Substitutions in a minibinder directed at a Nisaea STAS/SEC14 domain-containing protein

The target is a STAS/SEC14 domain-containing protein from Nisaea sp.

Target sequence: MPTIEHDKFPQRESKNVLWSVDPDRKLLFIELRGGVSDYDLLKYIPRIWKEHPEVVWFNSVVDVLEDGATGNWTWGALQQIAKEWKEFAQDRNPHRRVAVLTENYWITQIVNRALGFLFIGQQFHCFRDRDAATEWAAAGLAGSAD

Starting binder sequence: QKKEESLISKLIRLASSGDFEKAADIALFVIFSASESDDDESDKDEGEIYLAILEELVKIMKKQ

Predicted starting complex, target first:
């Protein structure tokens, strides 16, 4: 997208994408907050990778539990994120695990049936329980790294 | 007196012209709208239809 006009980026910056890193378990945690938009996703998620390039080797837990964490972003934003991940990661971490925290039936169906076409080779699984999601994401690294 | 194009007609038109990404955006919008509804059966039927459409669209886009 061209960046020659400031009006194409919202002036109101809200922190609807939270994140943290557990380097001992090689996990990247992302939390999507209510009202999160295409702009938020495209601005903040690739920024995490650029500022912390070691996360290319990490598995991830993506929290989509909060009301309003869906409904304001599009498939096109997911496609762009997938493209940017591929450019960032290249051939690294081809079997990355991404646990998705959700109680939403439709998110679960999208993850199970469609998301794999964007993120070839990666393993996505939905969880209602944060500890189960974290254990599953961490176990993928423990089995191969140790 | 222009009639507004329905979402399904717009989706079909976009997919027919090769704009599969925008067609997928429409499908996801409908799925998310079904997610916000309190009605469980009729909205679930529509959501399932658009989920199947989304799945087919992404398969098409992968084949290029």
């Amino acid at each position: 997208m061209p960046t020659i006009e400031h009006d194409k980026f919202p002036q109101r910056e809200s922190k609807n994408v939270l994140w943290s890193v557990d380097p001992d378990r090689k996990l990247l945690f992302i939390e999507l907050r209510g009202g999160v938009s295409d702009y938020d996703l495209l601005k903040y998620i690739p920024r995490i990778w650029k500022e912390h390039p070691e996360v290319v080797w990490f598995n991830s837990v993506v929290d989509v539990l909060e009301d309003g964490a869906t409904g304001n972003w599009t498939w096109g934003a997911l496609q762009q994120i997938a493209k940017e991940w591929k450019e960032f990661a290249q051939d690294r971490n081809p079997h990355r695990r991404v646990a998705v925290l959700t109680e939403n039936y439709w998110i679960t169906q999208i993850v199970n049936r469609a998301l794999g076409f964007l993120f070839i080779g990666q393993q996505f699984h939905c969880f209602r329980d944060r500890d189960a999601a974290t254990e599953w994401a961490a176990a993928g690294l423990a089995g191969s790294a140790d | 007196q222009k009639k507004e194009e329905s979402l399904i007609s717009k989706l079909i038109r976009l997919a027919s012209s090769g704009d599969f990404e925008k067609a997928a955006d429409i499908a996801l919008f409908v799925i998310f709208s079904a997610s916000e509804s309190d009605d469980d059966e009729s909205d679930k039927d529509e959501g399932e239809i658009y989920l199947a459409i989304l799945e087919e669209l992404v398969k098409i886009m992968k084949k290029q």

All structures and binding outcomes here are computational predictions rather than measurements.

If the binder takes on serine in place of Phe32, tyrosine in place of Glu48 and methionine in place of Glu55, its engagement with the target will likely be severely impaired relative to the starting design, the initial reference. No reliable pose emerges. In the reference, Phe32 on binder helix 2 packs against target Thr70, Gly71, Trp73 and Ile107. On helix 3, Glu48 hydrogen-bonds to target Tyr105 and Glu55 pairs with target Arg113. Any of these contacts could be missed.

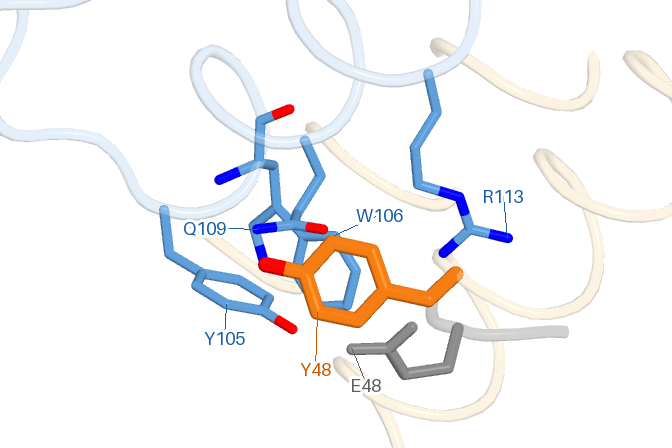
Tyrosine in place of Glu48, overlaid on the reference pose near target Tyr105 and Trp106, with old side chains gray, new ones orange and target residues blue. Dashes in these pictures mark polar contacts in a single prediction; a bond that most other predictions lack is treated as absent in the text.

The mutant with serine in place of Asp25, alanine in place of Phe32 and tryptophan in place of Lys62 shows a large predicted loss in affinity. Its placement is uncertain. Asp25 normally hydrogen-bonds to the target backbone at Trp75 and Gly76, which uncharged serine may struggle to do, and alanine cannot replace the aromatic surface of Phe32.

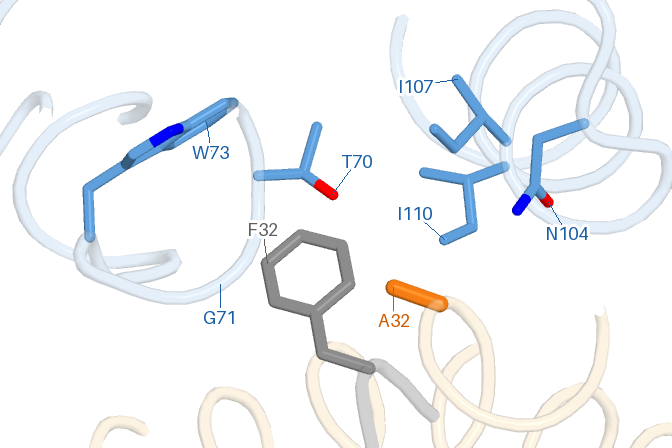
Alanine in place of Phe32, near target Thr70, Gly71 and Trp73.

With alanine in place of each of Ser35, Lys44 and Lys62, predicted binding improves, and this mutant becomes the reference. Position 35 gives up a hydrogen bond to target Asn104 but stays against Trp106, which Ala44 only grazes. Ala62 keeps target Phe117 and loses Ile120. These reduced contacts do not explain the gain, although alanine may stabilize the helices.

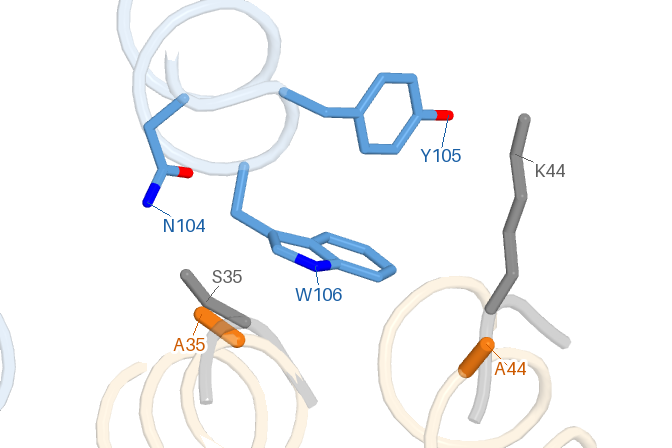
Alanine in place of Ser35 and Lys44, near target Asn104, Tyr105 and Trp106.

For serine in place of Glu21 and tyrosine in place of both Phe32 and Lys59, predicted affinity is heavily compromised. Ser21 still hydrogen-bonds to target Gln79, and Tyr59 keeps Phe117. Tyr32 leaves target Thr70 and Gly71 for Asn72 and Ile110, and hydrogen-bonds to the Trp73 backbone. Binder Leu28 loses its packing on Trp73, and Leu51 and Glu55 lose theirs on Arg113, suggesting an unfavorable shift in the fit.

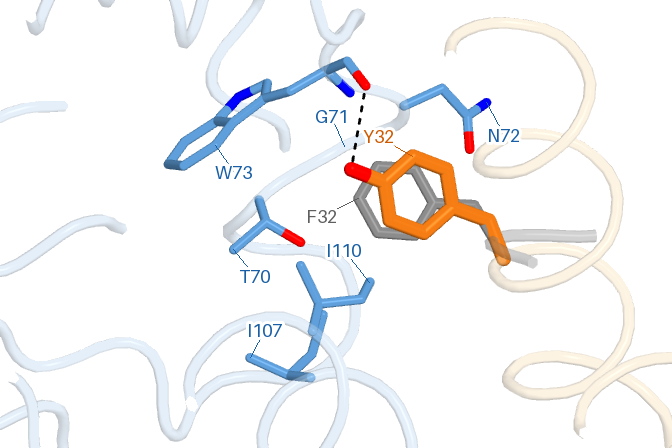
Tyrosine in place of Phe32, near target Gly71, Asn72 and Trp73.

Compared with the reference, the binder carrying serine in place of Asp25, leucine in place of Ala44 and tyrosine in place of Leu51 shows a steep loss of predicted affinity. It has no dependable pose. The Asp25 carboxylate is gone, and tyrosine may be too bulky for the space Leu51 fills among target Trp106, Gln109, Ile110 and Arg113.

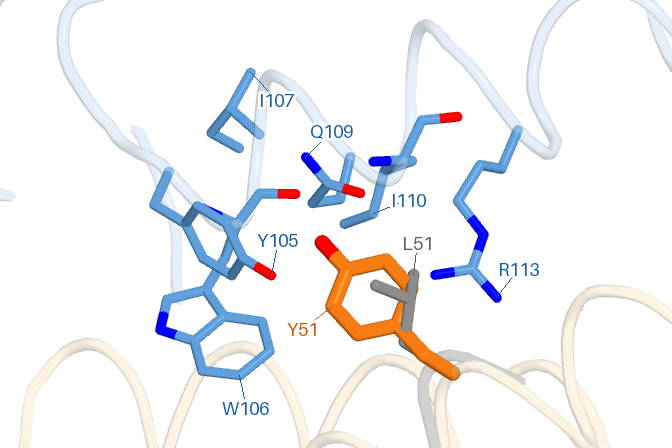
Tyrosine in place of Leu51, overlaid on the reference pose near target Gln109, Ile110 and Arg113.

With phenylalanine in place of Ile31, tryptophan in place of Phe32 and proline in place of Ala34, the binder is expected to underperform the reference badly. Its contacts cannot be assigned. Ile31 and Ala34 ordinarily rest on target Trp106. Larger rings may crowd this area, while proline probably disrupts helix 2.

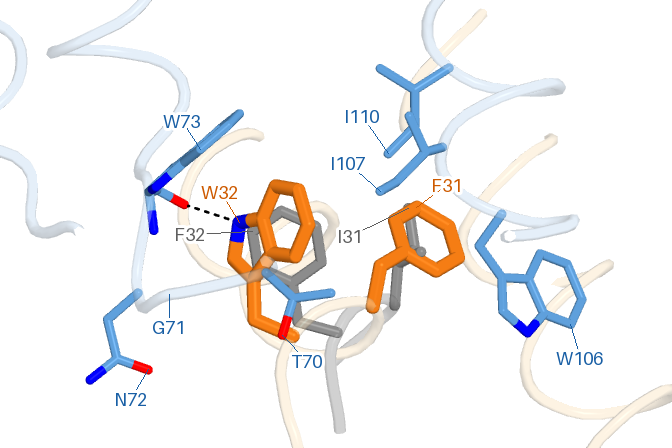
Phenylalanine in place of Ile31 and tryptophan in place of Phe32, near target Trp73 and Trp106.

If the binder takes on isoleucine in place of Ala24, tyrosine in place of Phe32 and threonine in place of Leu54, engagement will likely be greatly impaired. Docking is unresolved. Ala24 and Leu54 both touch target Trp75 in the reference, and beta-branched replacements may suit neither that ring nor the binder's helices. Tyr32 is also shared with an earlier weak mutant.

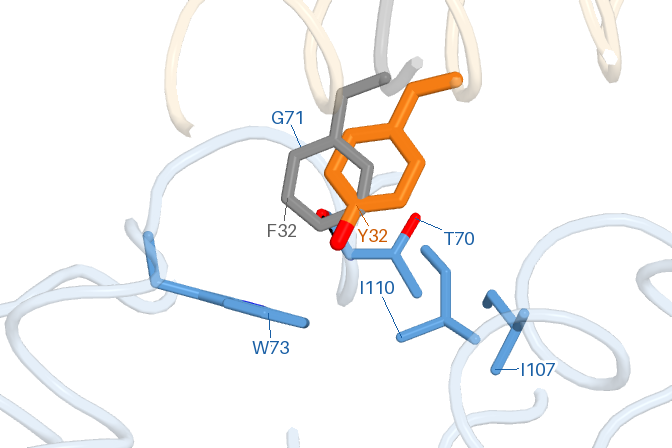
Tyrosine in place of Phe32, near target Thr70, Gly71 and Trp73.

The mutant with serine in place of Asp25 and methionine in place of both Ala44 and Leu54 suffers a large computed loss in affinity. No convincing complex forms. Methionine preserves the nonpolar character Leu54 presents to target Trp75 and Ala114, so suspicion falls more on Ser25.

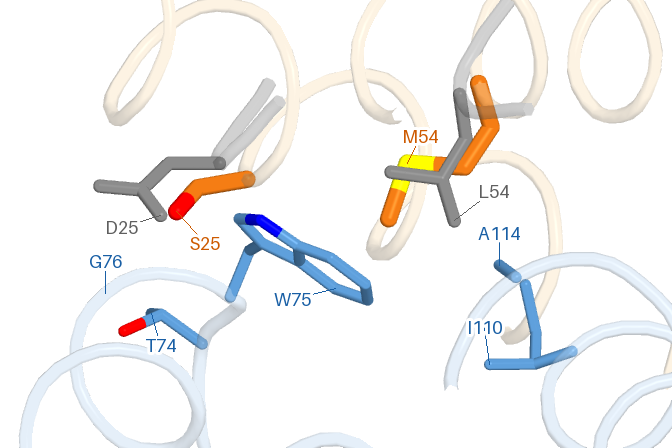
Serine in place of Asp25 and methionine in place of Leu54, near target Trp75, Gly76 and Ala114.

With leucine in place of Ala24, valine in place of Leu28 and phenylalanine in place of Ala34, predicted binding deteriorates. Leu24 and Phe34 keep target Trp75 and Trp106, respectively. Leu28 spans target Trp73, Thr74, Trp75 and Ile110, whereas the shorter valine reaches only Trp75. Binder Leu51 and Leu54 also lose some packing, and new contacts from Ile31 and Phe32 to target Ile110 apparently fail to compensate.

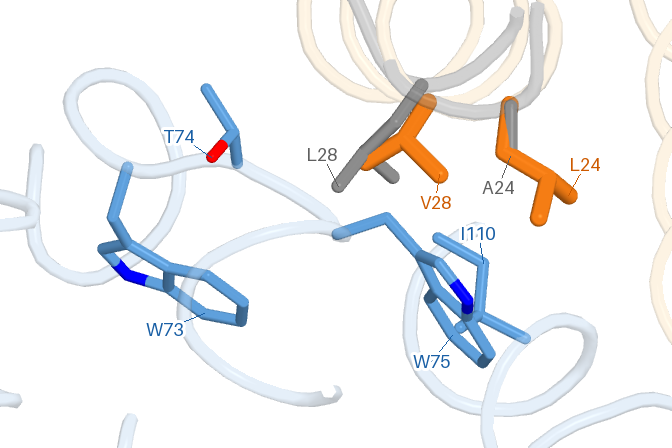
Leucine in place of Ala24 and valine in place of Leu28, near target Trp73, Trp75 and Ile110.

For alanine in place of both Tyr50 and Val58 and glutamate in place of Lys59, predicted affinity is improved, making this the new reference. Position 50 has no stable target contact before or after. Ala58 keeps target Trp75 and Phe117 but loses Ala114, Glu59 stays on Phe117, and binder Ile31 gains Ile110. The smaller side chains may let the helices settle better, but no substitution can be credited alone.

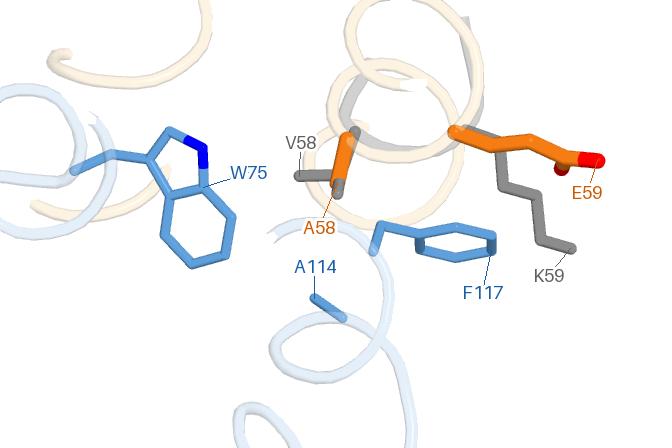
Alanine in place of Val58 and glutamate in place of Lys59, near target Trp75, Ala114 and Phe117.

Compared with the reference, the binder carrying phenylalanine in place of Asp25, histidine in place of Leu28 and methionine in place of Ala34 shows a major loss of modelled affinity. Its pose is unreliable. Phenylalanine cannot accept the hydrogen bonds Asp25 makes with the target backbone, and polar histidine probably suits the surface around target Trp75 and Ile110 poorly.

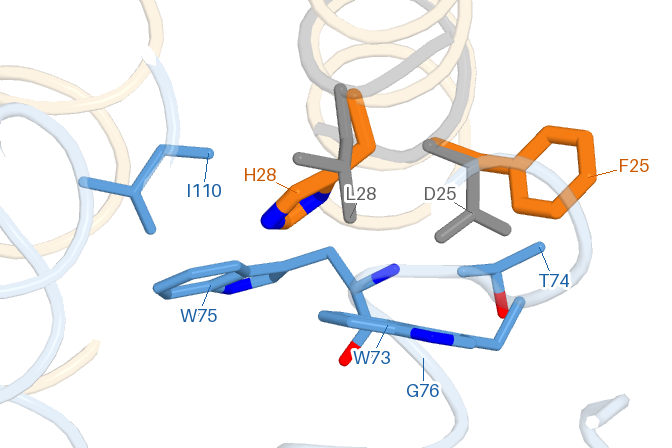
Phenylalanine in place of Asp25 and histidine in place of Leu28, overlaid on the reference pose near target Trp75 and Gly76.

With valine in place of Ile31, aspartate in place of Ala52 and leucine in place of Met61, the binder is expected to track the reference closely. Val31 retains target Trp106 and Ile110, and Asp52 adds a salt bridge to Arg113. Leu61 only brushes target Trp75 and Gln79, and binder Glu48 loses packing on Tyr105. Gains and losses may cancel, and the reference stands.

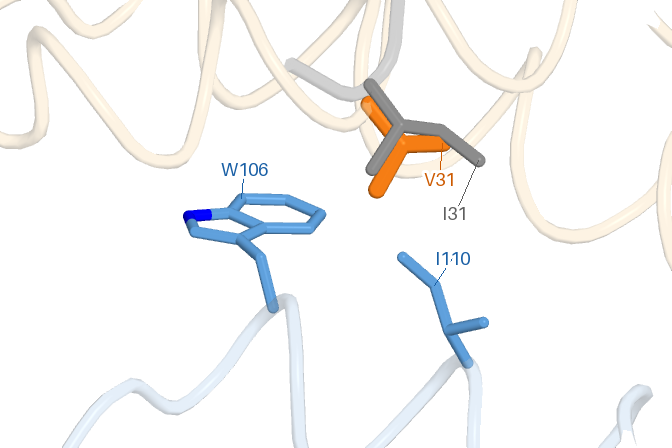
Valine in place of Ile31, near target Trp106 and Ile110.

If the binder takes on alanine in place of Asp25, serine in place of Ala58 and leucine in place of Glu59, engagement will likely be sharply impaired. The binder cannot be placed with confidence. Alanine offers no side-chain hydrogen bond to the target backbone, and serine brings a hydroxyl to where Ala58 meets the rings of target Trp75 and Phe117.

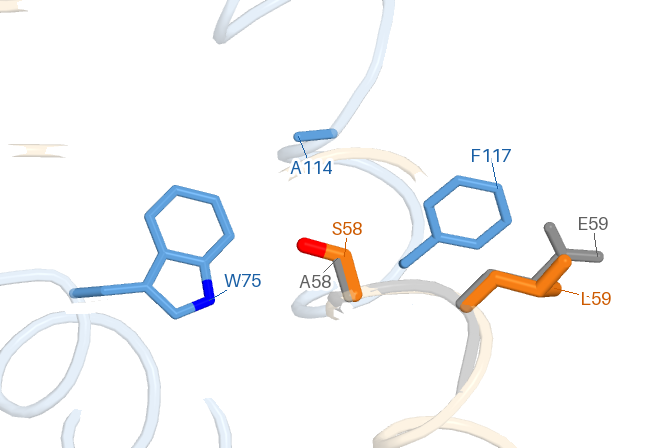
Serine in place of Ala58 and leucine in place of Glu59, near target Trp75 and Phe117.

The mutant with tryptophan in place of Phe32 and tyrosine in place of both Ala35 and Leu51 shows a large predicted loss in affinity. No pose is well supported. Each substitution enlarges a side chain already packed against the target, near Trp73, Trp106 and Ile110 respectively, so crowding is plausible.

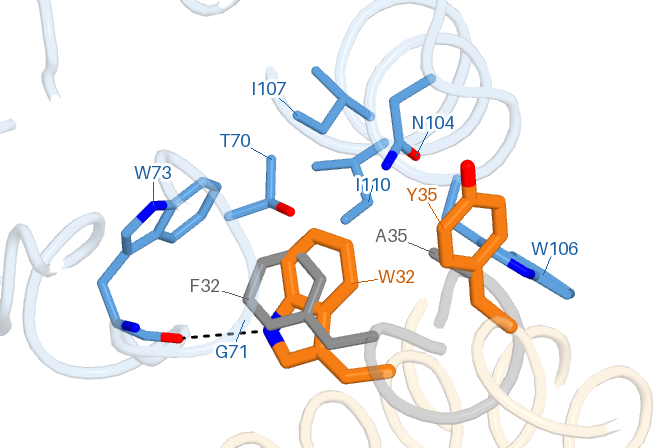
Tryptophan in place of Phe32 and tyrosine in place of Ala35, near target Trp73, Asn104 and Trp106.

With tyrosine in place of Ala34, serine in place of Glu36 and tryptophan in place of Ala44, predicted binding holds steady, and the reference is retained. Tyr34 stays on target Trp106, and Trp44 extends onto Tyr105 and Trp106. Position 36 loses a marginal contact with target Gly71, and binder Met61 leaves Gln79. Positions 34 and 44 evidently have room for large rings, with no net benefit here.

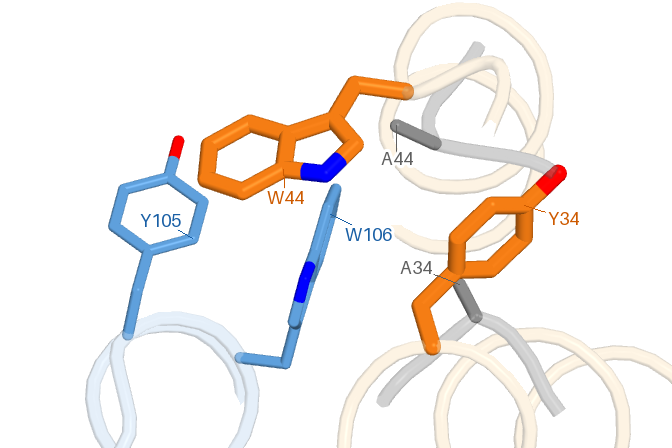
Tyrosine in place of Ala34 and tryptophan in place of Ala44, near target Tyr105 and Trp106.

For arginine in place of Ala34, proline in place of Leu51 and glutamate in place of Ala62, predicted affinity is severely compromised. The bound arrangement is undefined. Proline probably distorts helix 3 and forfeits leucine's packing on target Ile110, while the other substitutions put charges beside target Trp106 and Phe117.

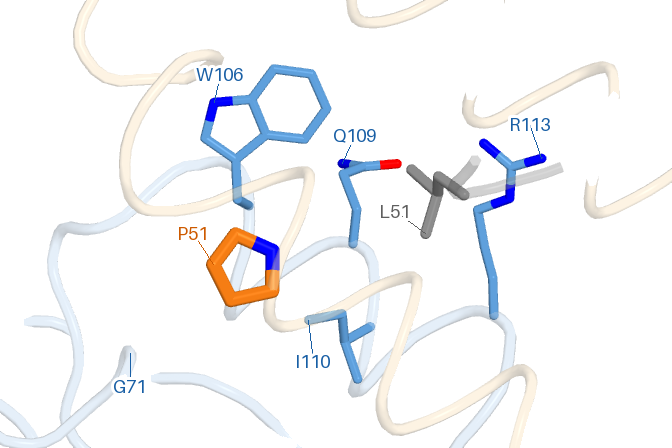
Proline in place of Leu51, overlaid on the reference pose near target Gln109, Ile110 and Arg113.

Compared with the reference, the binder carrying phenylalanine in place of Asp25, histidine in place of Leu28 and lysine in place of Glu59 shows a large loss of computed affinity. It lacks a credible pose. Lys59 was tolerated beside target Phe117 in earlier references, so the recurring Phe25 and His28 pair is the likelier cause.

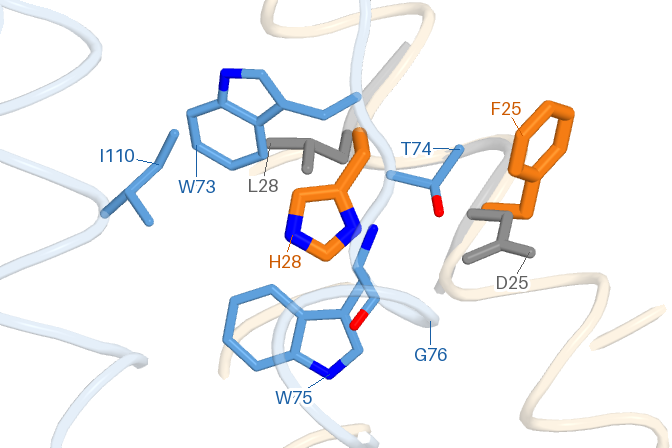
Phenylalanine in place of Asp25 and histidine in place of Leu28, overlaid on the reference pose near target Trp73, Trp75 and Ile110.

With asparagine in place of Asp25, tyrosine in place of Ala58 and aspartate in place of Glu59, the binder is expected to fall far below the reference. Docking is inconclusive. Asparagine keeps aspartate's shape without its charge, possibly weakening the hydrogen bonds to the target backbone, but Tyr58 could equally clash with target Trp75 and Phe117.

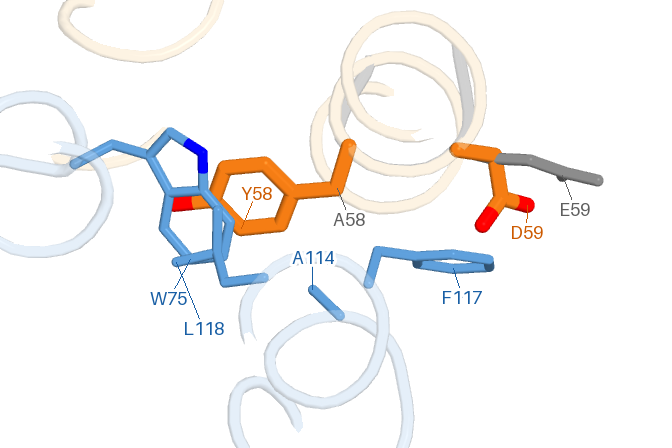
Tyrosine in place of Ala58 and aspartate in place of Glu59, overlaid on the reference pose near target Trp75 and Phe117.

If the binder takes on phenylalanine in place of Asp25, histidine in place of Leu28 and leucine in place of Phe32, engagement will likely be greatly impaired. No trustworthy pose results. These successive turns of helix 2 normally hold the target loop and helix from Thr70 to Gly76, and the mutant probably weakens both hydrogen bonding and nonpolar packing there.

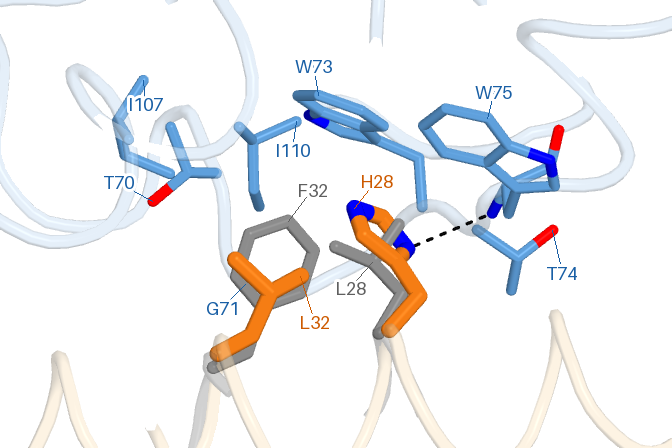
Histidine in place of Leu28 and leucine in place of Phe32, near target Gly71, Trp73 and Trp75.

The best design is the mutant with alanine in place of Ser35, Lys44, Tyr50, Val58 and Lys62 and glutamate in place of Lys59. It is predicted to bind better than the starting design, through a confidently modelled interface.

Final binder sequence: QKKEESLISKLIRLASSGDFEKAADIALFVIFSAAESDDDESDADEGEIALAILEELAEIMAKQ

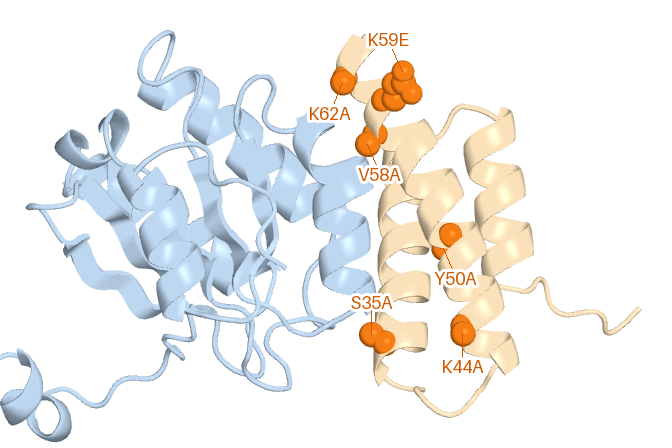
The final complex, with the target pale blue, the binder pale orange and side chains that differ from the start as orange spheres.

The predictions favor a binder whose helix 2 presents aspartate at 25 to the target backbone at Trp75 and Gly76, leucine at 28 to Trp73, Trp75 and Ile110, and phenylalanine at 32 to the Thr70–Trp73 loop. On helix 3, they favor leucines at 51 and 54, against target Ile110 and Trp75. Every mutant altering one of these positions is predicted to bind less well, although always alongside other substitutions. Glu48 and Glu55 supply polar partners for target Tyr105 and Arg113.

Around this core, the predictions favor isoleucine or valine at binder position 31 and small side chains at 35, 58 and 62, while 34 and 44 tolerate alanine or a large ring. They argue against removing the Asp25 carboxylate, putting valine or histidine at 28, resizing the side chain at 32 or 51, and placing proline in either contacting helix.